User: The target is a Mor transcription activator family protein from Enterobacteriaceae. Its largely helical site mixes greasy side chains with charged ones, so how does a binder cover the former while accommodating the latter?

Target: MSKELKQVRELLPDIITELVDLIGWHNTVKMIERLGGCSFLVSKIDNRSDSKRASLLRKILPDNDVRIIQKQYGGETIYIPRCHSALRQLRNLSFMADYNRLIKSGQSQRFILMELCPKYGISDRWAQRIITESCDYHKQLPLL

Starting 66-residue minibinder: SALDEFKGSKNPAGQRAWALRMQMLRSLIALNDPGISREDRRRAQRSLNGAFARYQETLEEIARQQ

Predicted structure:
């Protein structure tokens, strides 16, 4: 496994890896998109009530996957993270896309950083680190 | 934050940029799945690479629109 792929894997929160194991990556991504940043009380499997929370999950996931989540987490509150580490990697890729565009247009690195550091909310040192870790003469994916 | 840039944009290029950011995020999460098959890993890698390339092109388009 490449060094970059191991680094990306280490950035994912435990709850996300648990969800992937239970319901697969496609459904886990749906949950992050809809519930990211939310704490969610998972209703128990109970024929007597169809709680609003179970109804919300069924809008996102197939019934079978909702039942799997209820079996594992019923009665618990789970937090669905916004995946800050993966989102940080997304920010870095977006920054590099802007950086590569501006370099291609002939702008100097110093001038580019004056524009992009405020845009992305990062320091010069952090931006230089992103460039060093990602940058070569070829846009190399996976740089992750 | 810059990661939320283009969310809810009414500009078609902005809407595309938001969708491409979400595609990159989905690909990053998939690539971190230890149970991913070799085929699905290659698919996620191609999706990430393609989304990144199209995102760069979309940013150039937005820049030309000012």
């Amino acid at each position: 496994m490449s060094k970059e792929l191991k680094q990306v894997r280490e950035l994912l929160p435990d709850i996300i890896t648990e969800l992937v194991d239970l319901i697969g990556w496609h459904n886990t991504v749906k949950m992050i998109e809809r519930l990211g940043g939310c704490s969610f009380l998972v209703s128990k499997i109970d024929n007597r009530s169809d709680s609003k929370r179970a109804s919300l999950l069924r809008k996102i996931l197939p019934d079978n996957d909702v039942r799997i989540i209820q079996k594992q987490y019923g009665g618990e509150t789970i937090y669905i993270p916004r995946c800050h580490s993966a989102l940080r990697q997304l920010r870095n890729l977006s920054f590099m896309a802007d950086y590569n565009r501006l370099i291609k247009s002939g702008q100097s690195q110093r001038f580019i950083l004056m524009e992009l550091c405020p845009k992305y909310g990062i320091s010069d040192r952090w931006a230089q680190r992103i460039i060093t870790e990602s940058c070569d003469y070829h846009k190399q994916l996976p740089l992750l | 934050s810059a990661l939320d840039e283009f969310k809810g944009s009414k500009n078609p290029a902005g809407q595309r940029a938001w969708a491409l950011r979400m595609q990159m995020l989905r690909s990053l999460i998939a690539l971190n799945d230890p149970g991913i098959s070799r085929e699905d890993r290659r698919r996620a890698q191609r999706s990430l690479n393609g989304a990144f390339a199209r995102y760069q092109e979309t940013l150039e388009e937005i820049a030309r629109q000012q």

Model: Each mutant tests that against the parent, the best design so far. All structures and outcomes here are computed, not measured.

User: Binder N49, in helix 3, rests against target L141. Is N49Q predicted to impair binding?

Model: No, predicted binding is left intact, and the parent stays. The binder docks differently, with Q49 against target M1, so the original contact seems dispensable.

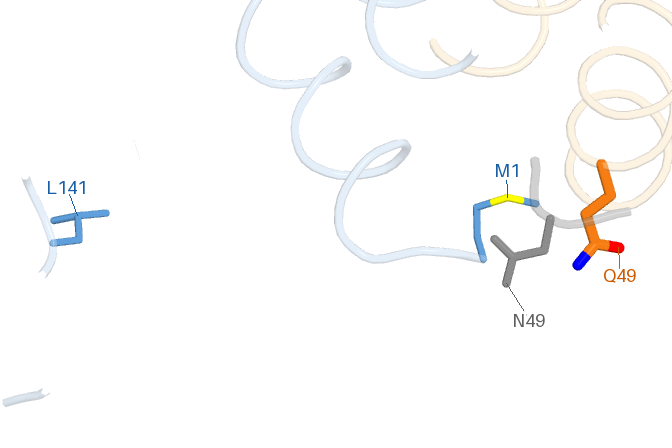
N49Q with target M1 and L141, showing the old side chain in gray, the new in orange and target residues in blue. Dashes in these pictures mark polar contacts in a single prediction; some don't hold up in repeat predictions, and the text doesn't count them.

User: Binder M22, in helix 2, has no consistent partner. With M22E, should we expect improvement?

Model: Yes, improvement is expected, and this becomes the parent. The pose shifts: E22 meets target T17, binder L28 reaches target L93, and binder N32 hydrogen-bonds to target Q89. The gain may come from this repositioning.

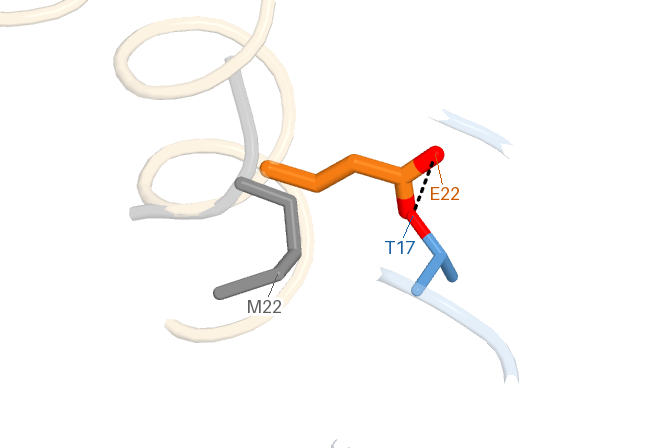
M22E with target T17.

User: Binder L59, in helix 3, lies against target A97 and D98. Would L59F outcompete the parent?

Model: No, it is predicted to lose badly. No reliable docking emerges; perhaps the ring is too bulky here.

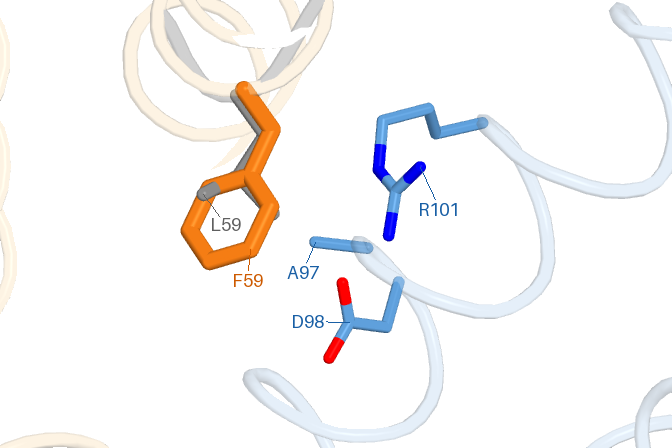
L59F with target A97, D98 and R101.

User: Binder L3, in helix 1, touches target W25 and R91, with a backbone hydrogen bond to W25. If built, would L3F beat the parent?

Model: Probably not; they are predicted to be even, so the parent stays. F3 meets target V29 and L90, but binder D4 loses its hydrogen bond to W25 and binder W18 leaves target V20. Gains and losses may cancel.

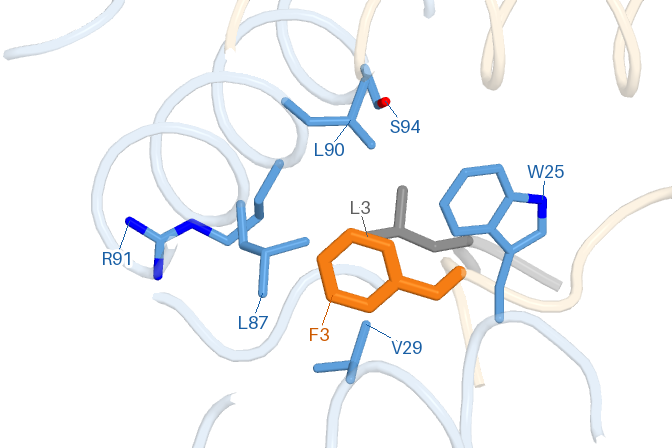
L3F with target W25, V29, L90 and R91.

User: Next, E22S, Q56G, L59V and E60S together. On the target, E22 touches T17, Q56 touches A97 and hydrogen-bonds to N100, L59 covers A97 and D98, and E60 touches R101 and salt-bridges to K104. Beneficial, detrimental or neutral?

Model: Strongly detrimental in the prediction, with no dependable pose. Shorter side chains probably give up packing and polar bonds, and glycine may loosen helix 3, but no single swap can be blamed.

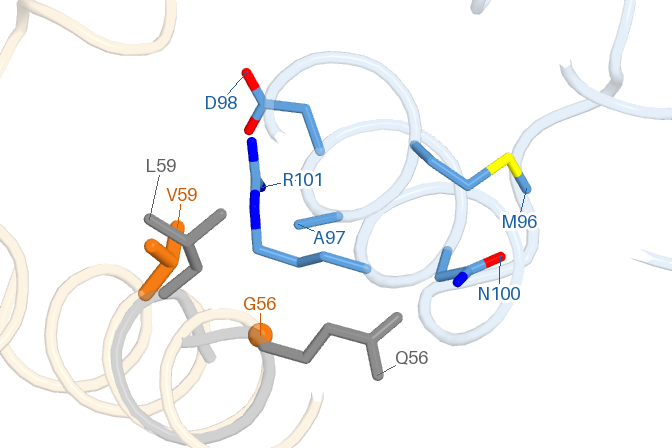
L59V and Q56G with target A97, D98 and N100.

User: Now L3F, L28K, I29D and L48H. On the target, L3 touches W25 and R91; L28 touches A86, Q89, L90 and L93; I29 touches L12 and C83; and L48 touches L93 and L141. Is predicted binding impaired?

Model: Yes, severely, and no convincing complex forms. L3F alone is tolerated, so the likely trouble is putting charged or polar groups against greasy surface, though their individual costs are unknown.

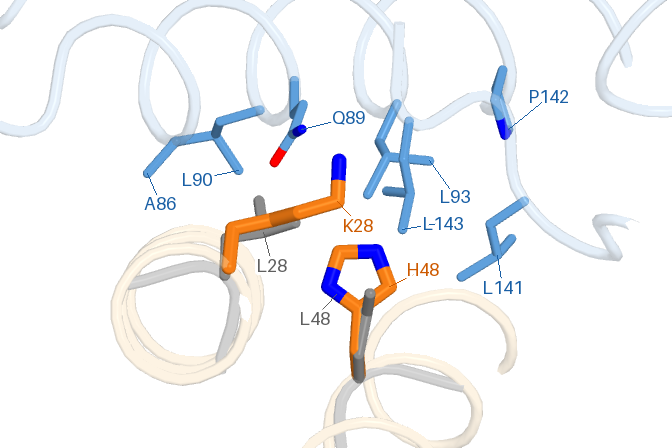
L28K and L48H with target L90, L93 and L141.

User: Binder K7, in a loop, hydrogen-bonds to the backbone of target V20 and D21 and touches D21 and G24. Should we expect K7A to improve things?

Model: No, expect a steep decline. The placement becomes uncertain, possibly because this parent relies on hydrogen bonds that alanine's side chain cannot make.

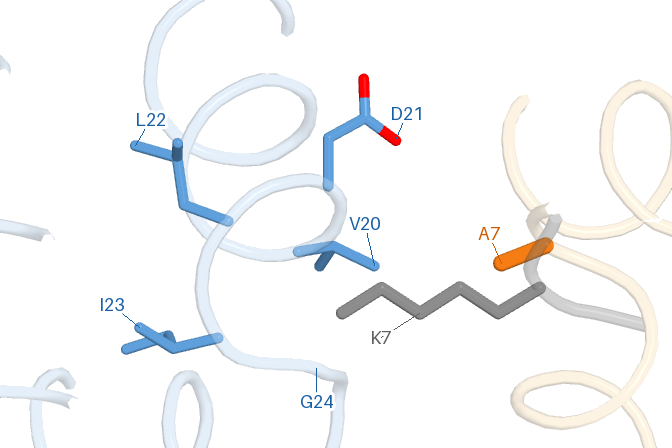
K7A with target V20, D21 and G24.

User: Consider L3F, K7A, W18D and D40N together. L3 and K7 have the contacts just described, W18 in helix 2 touches target V20 and W25, and D40 in helix 3 has no regular partner. Would this outcompete the parent?

Model: Yes, plausibly: it is predicted to bind better, and all four swaps carry forward. On the target, F3 nestles against W25, L87, L90 and R91, A7 touches H26, D18 hydrogen-bonds to W25 and H26, and N40 meets L11. Binder D4 and the F3 backbone also bond to H26. This network may make the lysine unnecessary, but the credit belongs to the combination.

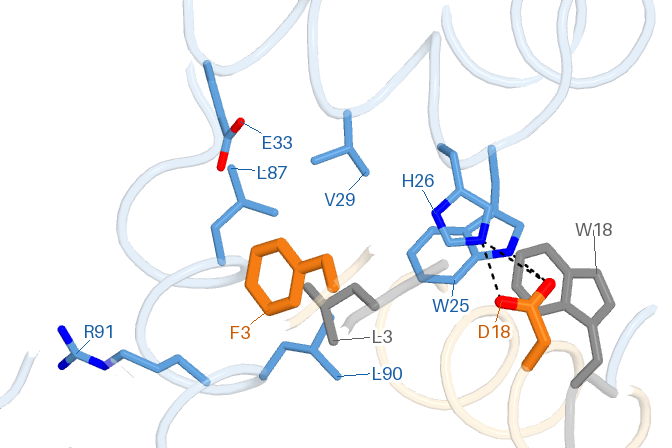
L3F and W18D with target W25, H26, L87, L90 and R91.

User: Binder L59 still covers target A97 and D98. Would L59A beat the new parent?

Model: Probably not; it is predicted to fall short. A59 only grazes target R101, and although binder A63 now reaches R101 too, alanine seems too small to replace the lost packing.

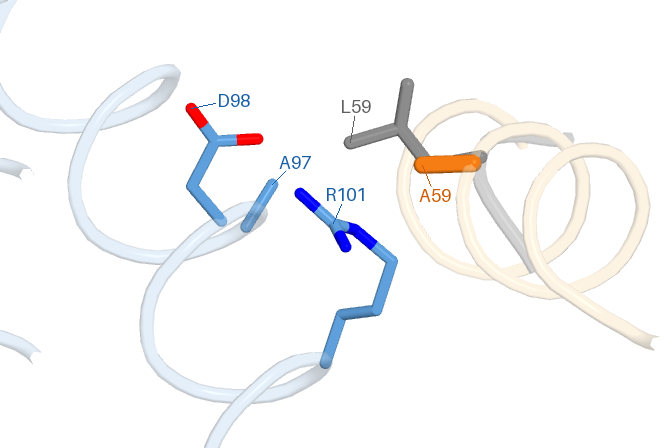
L59A with target A97, D98 and R101.

User: And which label for L59F, at that same contact in this parent?

Model: Detrimental, by prediction. F59 touches target A97, D98 and R101, but distant binder D18 loses its hydrogen bond to target W25 and its packing against H26. The ring may nudge the whole binder, suggesting leucine is the better size.

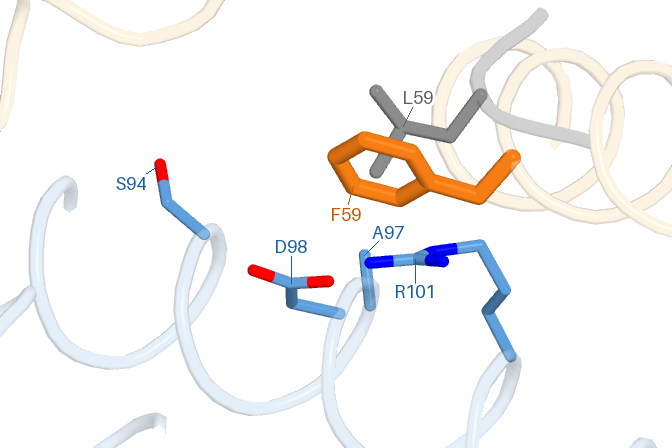
L59F with target A97, D98 and R101.

User: Binder L48, in helix 3, contacts target L93 and L141. Does L48V impair predicted binding?

Model: No, it is left intact, and the parent stays. V48 keeps only L141, and binder Q23 and R26 lose some packing on target L5 or V8. Those contacts apparently contribute little here.

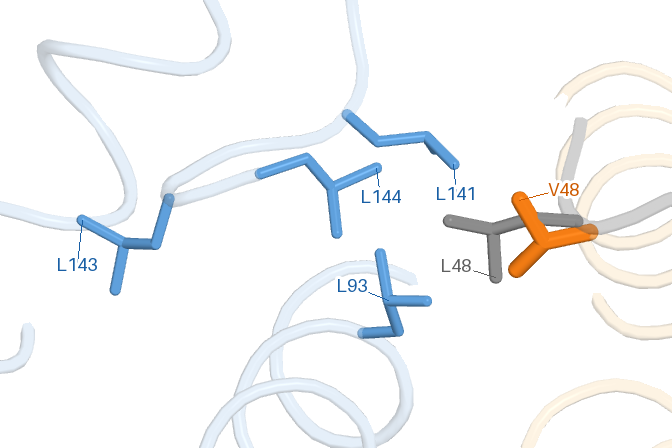
L48V with target L93 and L141.

User: Binder L28, in helix 2, sits against target A86, Q89, L90 and L93. Should we expect improvement from L28P?

Model: No, expect a large decline. The binder docks differently and P28 has no lasting partner. Proline probably both distorts the helix and removes central hydrophobic packing.

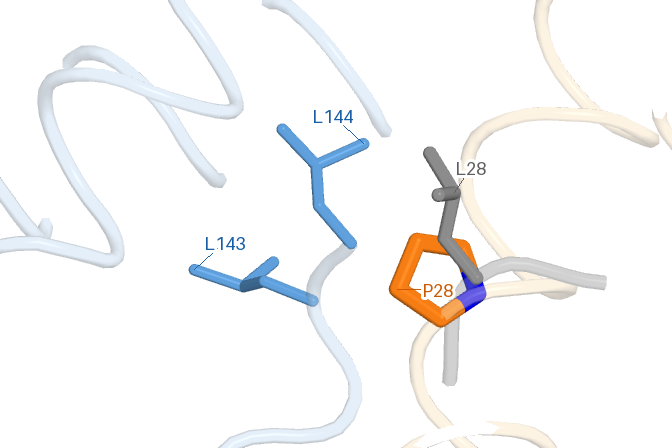
L28P with target L143 and L144.

User: Binder F3 contacts target W25, L87, L90 and R91, and its backbone bonds to H26. Would F3Q outcompete the parent?

Model: No, it is predicted to lose. Q3 finds no stable partner, binder D4 loses its bond to target H26, and binder E5 its salt bridge to target K119. A hydrophobic side chain here probably holds helix 1 down.

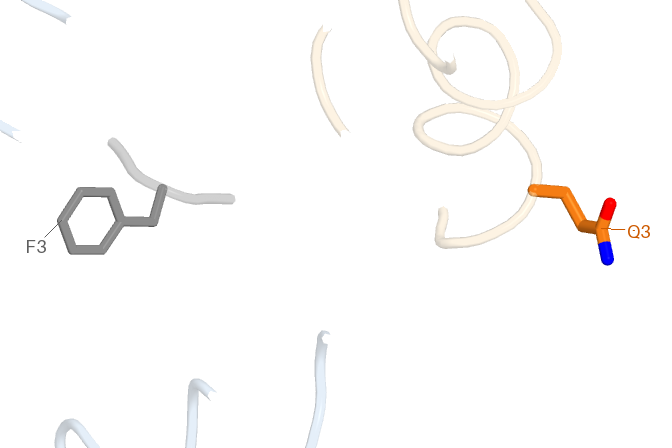
F3Q on the binder.

User: Binder F52, in helix 3, touches target L93, M96, A97 and L141. If built, would F52Q beat the parent?

Model: Probably not; predicted binding is even, so the parent stays. Q52 keeps only L93, and a few contacts elsewhere disappear. The contacts don't explain why this costs so little.

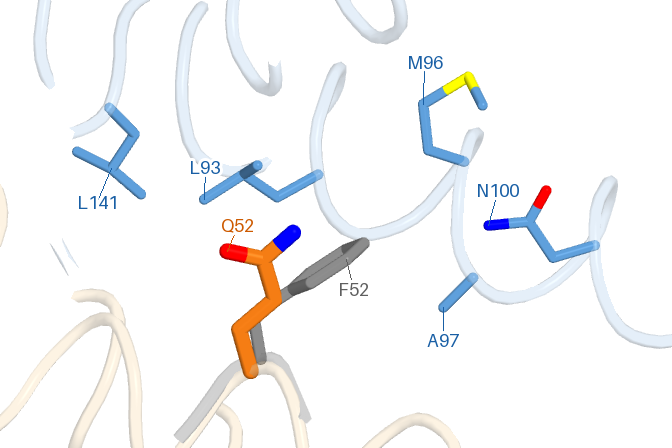
F52Q with target L93, M96, A97 and L141.

User: Binder R26, in helix 2, lies against target L5, V8, R9 and L12, its positive charge close to R9's. Which label for R26F?

Model: Beneficial in the prediction, making this the parent. F26 contacts target L5, R9, L12 and V20. It likely relieves charge repulsion while suiting a mostly greasy patch.

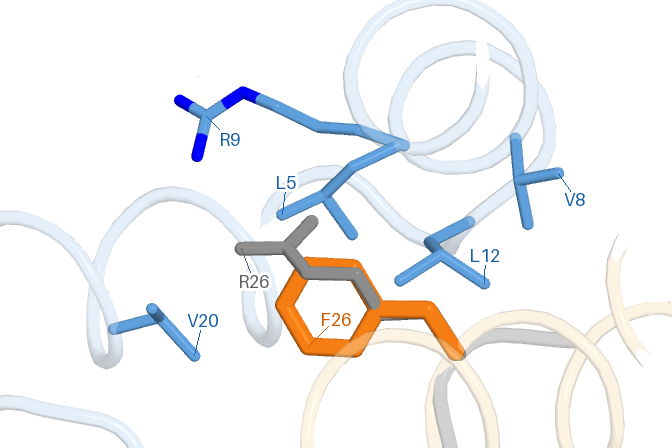
R26F with target L5, V8, R9, L12 and V20.

User: Take F26Y, I29V, N49Q and F52Y together. On the target, F26 has those contacts, I29 touches L12, I16 and C83, N49 brushes L141, and F52 touches L93, M96, A97 and L141. Is predicted binding impaired?

Model: No, it is about level, so the parent stays. On the target, Y26 adds V8, V29 keeps only L12, Q49 brushes Q140 and L141, and Y52 trades M96 for P142. Binder Q56 loses its bond to target N100. These conservative swaps may be individually mild or offset one another.

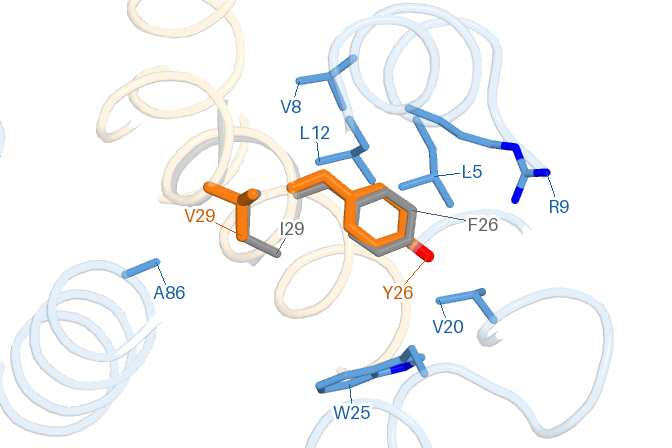
F26Y and I29V with target L5, V8, R9, L12 and V20.

User: Which design is best overall?

Model: The one carrying L3F, K7A, W18D, M22E, R26F and D40N, predicted to bind far better than the start, with a confidently modelled interface.

Final sequence: SAFDEFAGSKNPAGQRADALREQMLFSLIALNDPGISRENRRRAQRSLNGAFARYQETLEEIARQQ

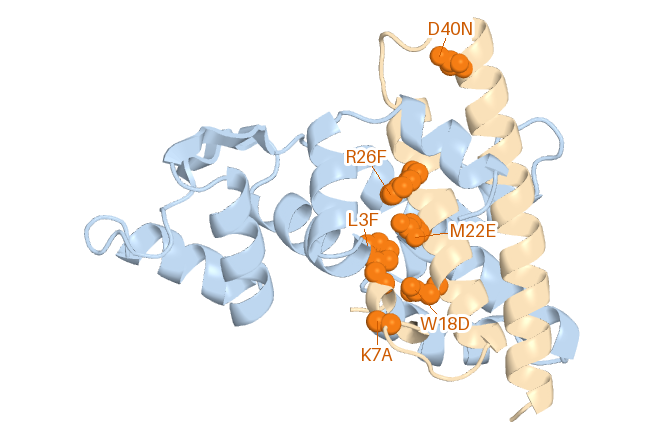
The final complex, with the target pale blue, the binder pale orange and side chains that differ from the start as orange spheres.

User: So what does this target want?

Model: The predictions favor hydrophobic side chains at four binder positions: phenylalanine at 3 against target W25, L87 and L90; an aromatic at 26 against target L5 and L12; leucine at 28 against target L90 and L93; and leucine at 59 against target A97 and D98.

Polar contacts accompany them, though their separate worth is untested: binder D4 and D18 bond to target H26, and binder E5 and E60 pair with target K119 and K104. Glutamate is favored over methionine at binder 22, while 48, 49 and 52 tolerate some change.

The predictions disfavor glutamine at 3, positive charge at 26, proline at 28, resizing 59, and probably charges at 28 and 29. They also warn against removing binder K7 unless other contacts compensate.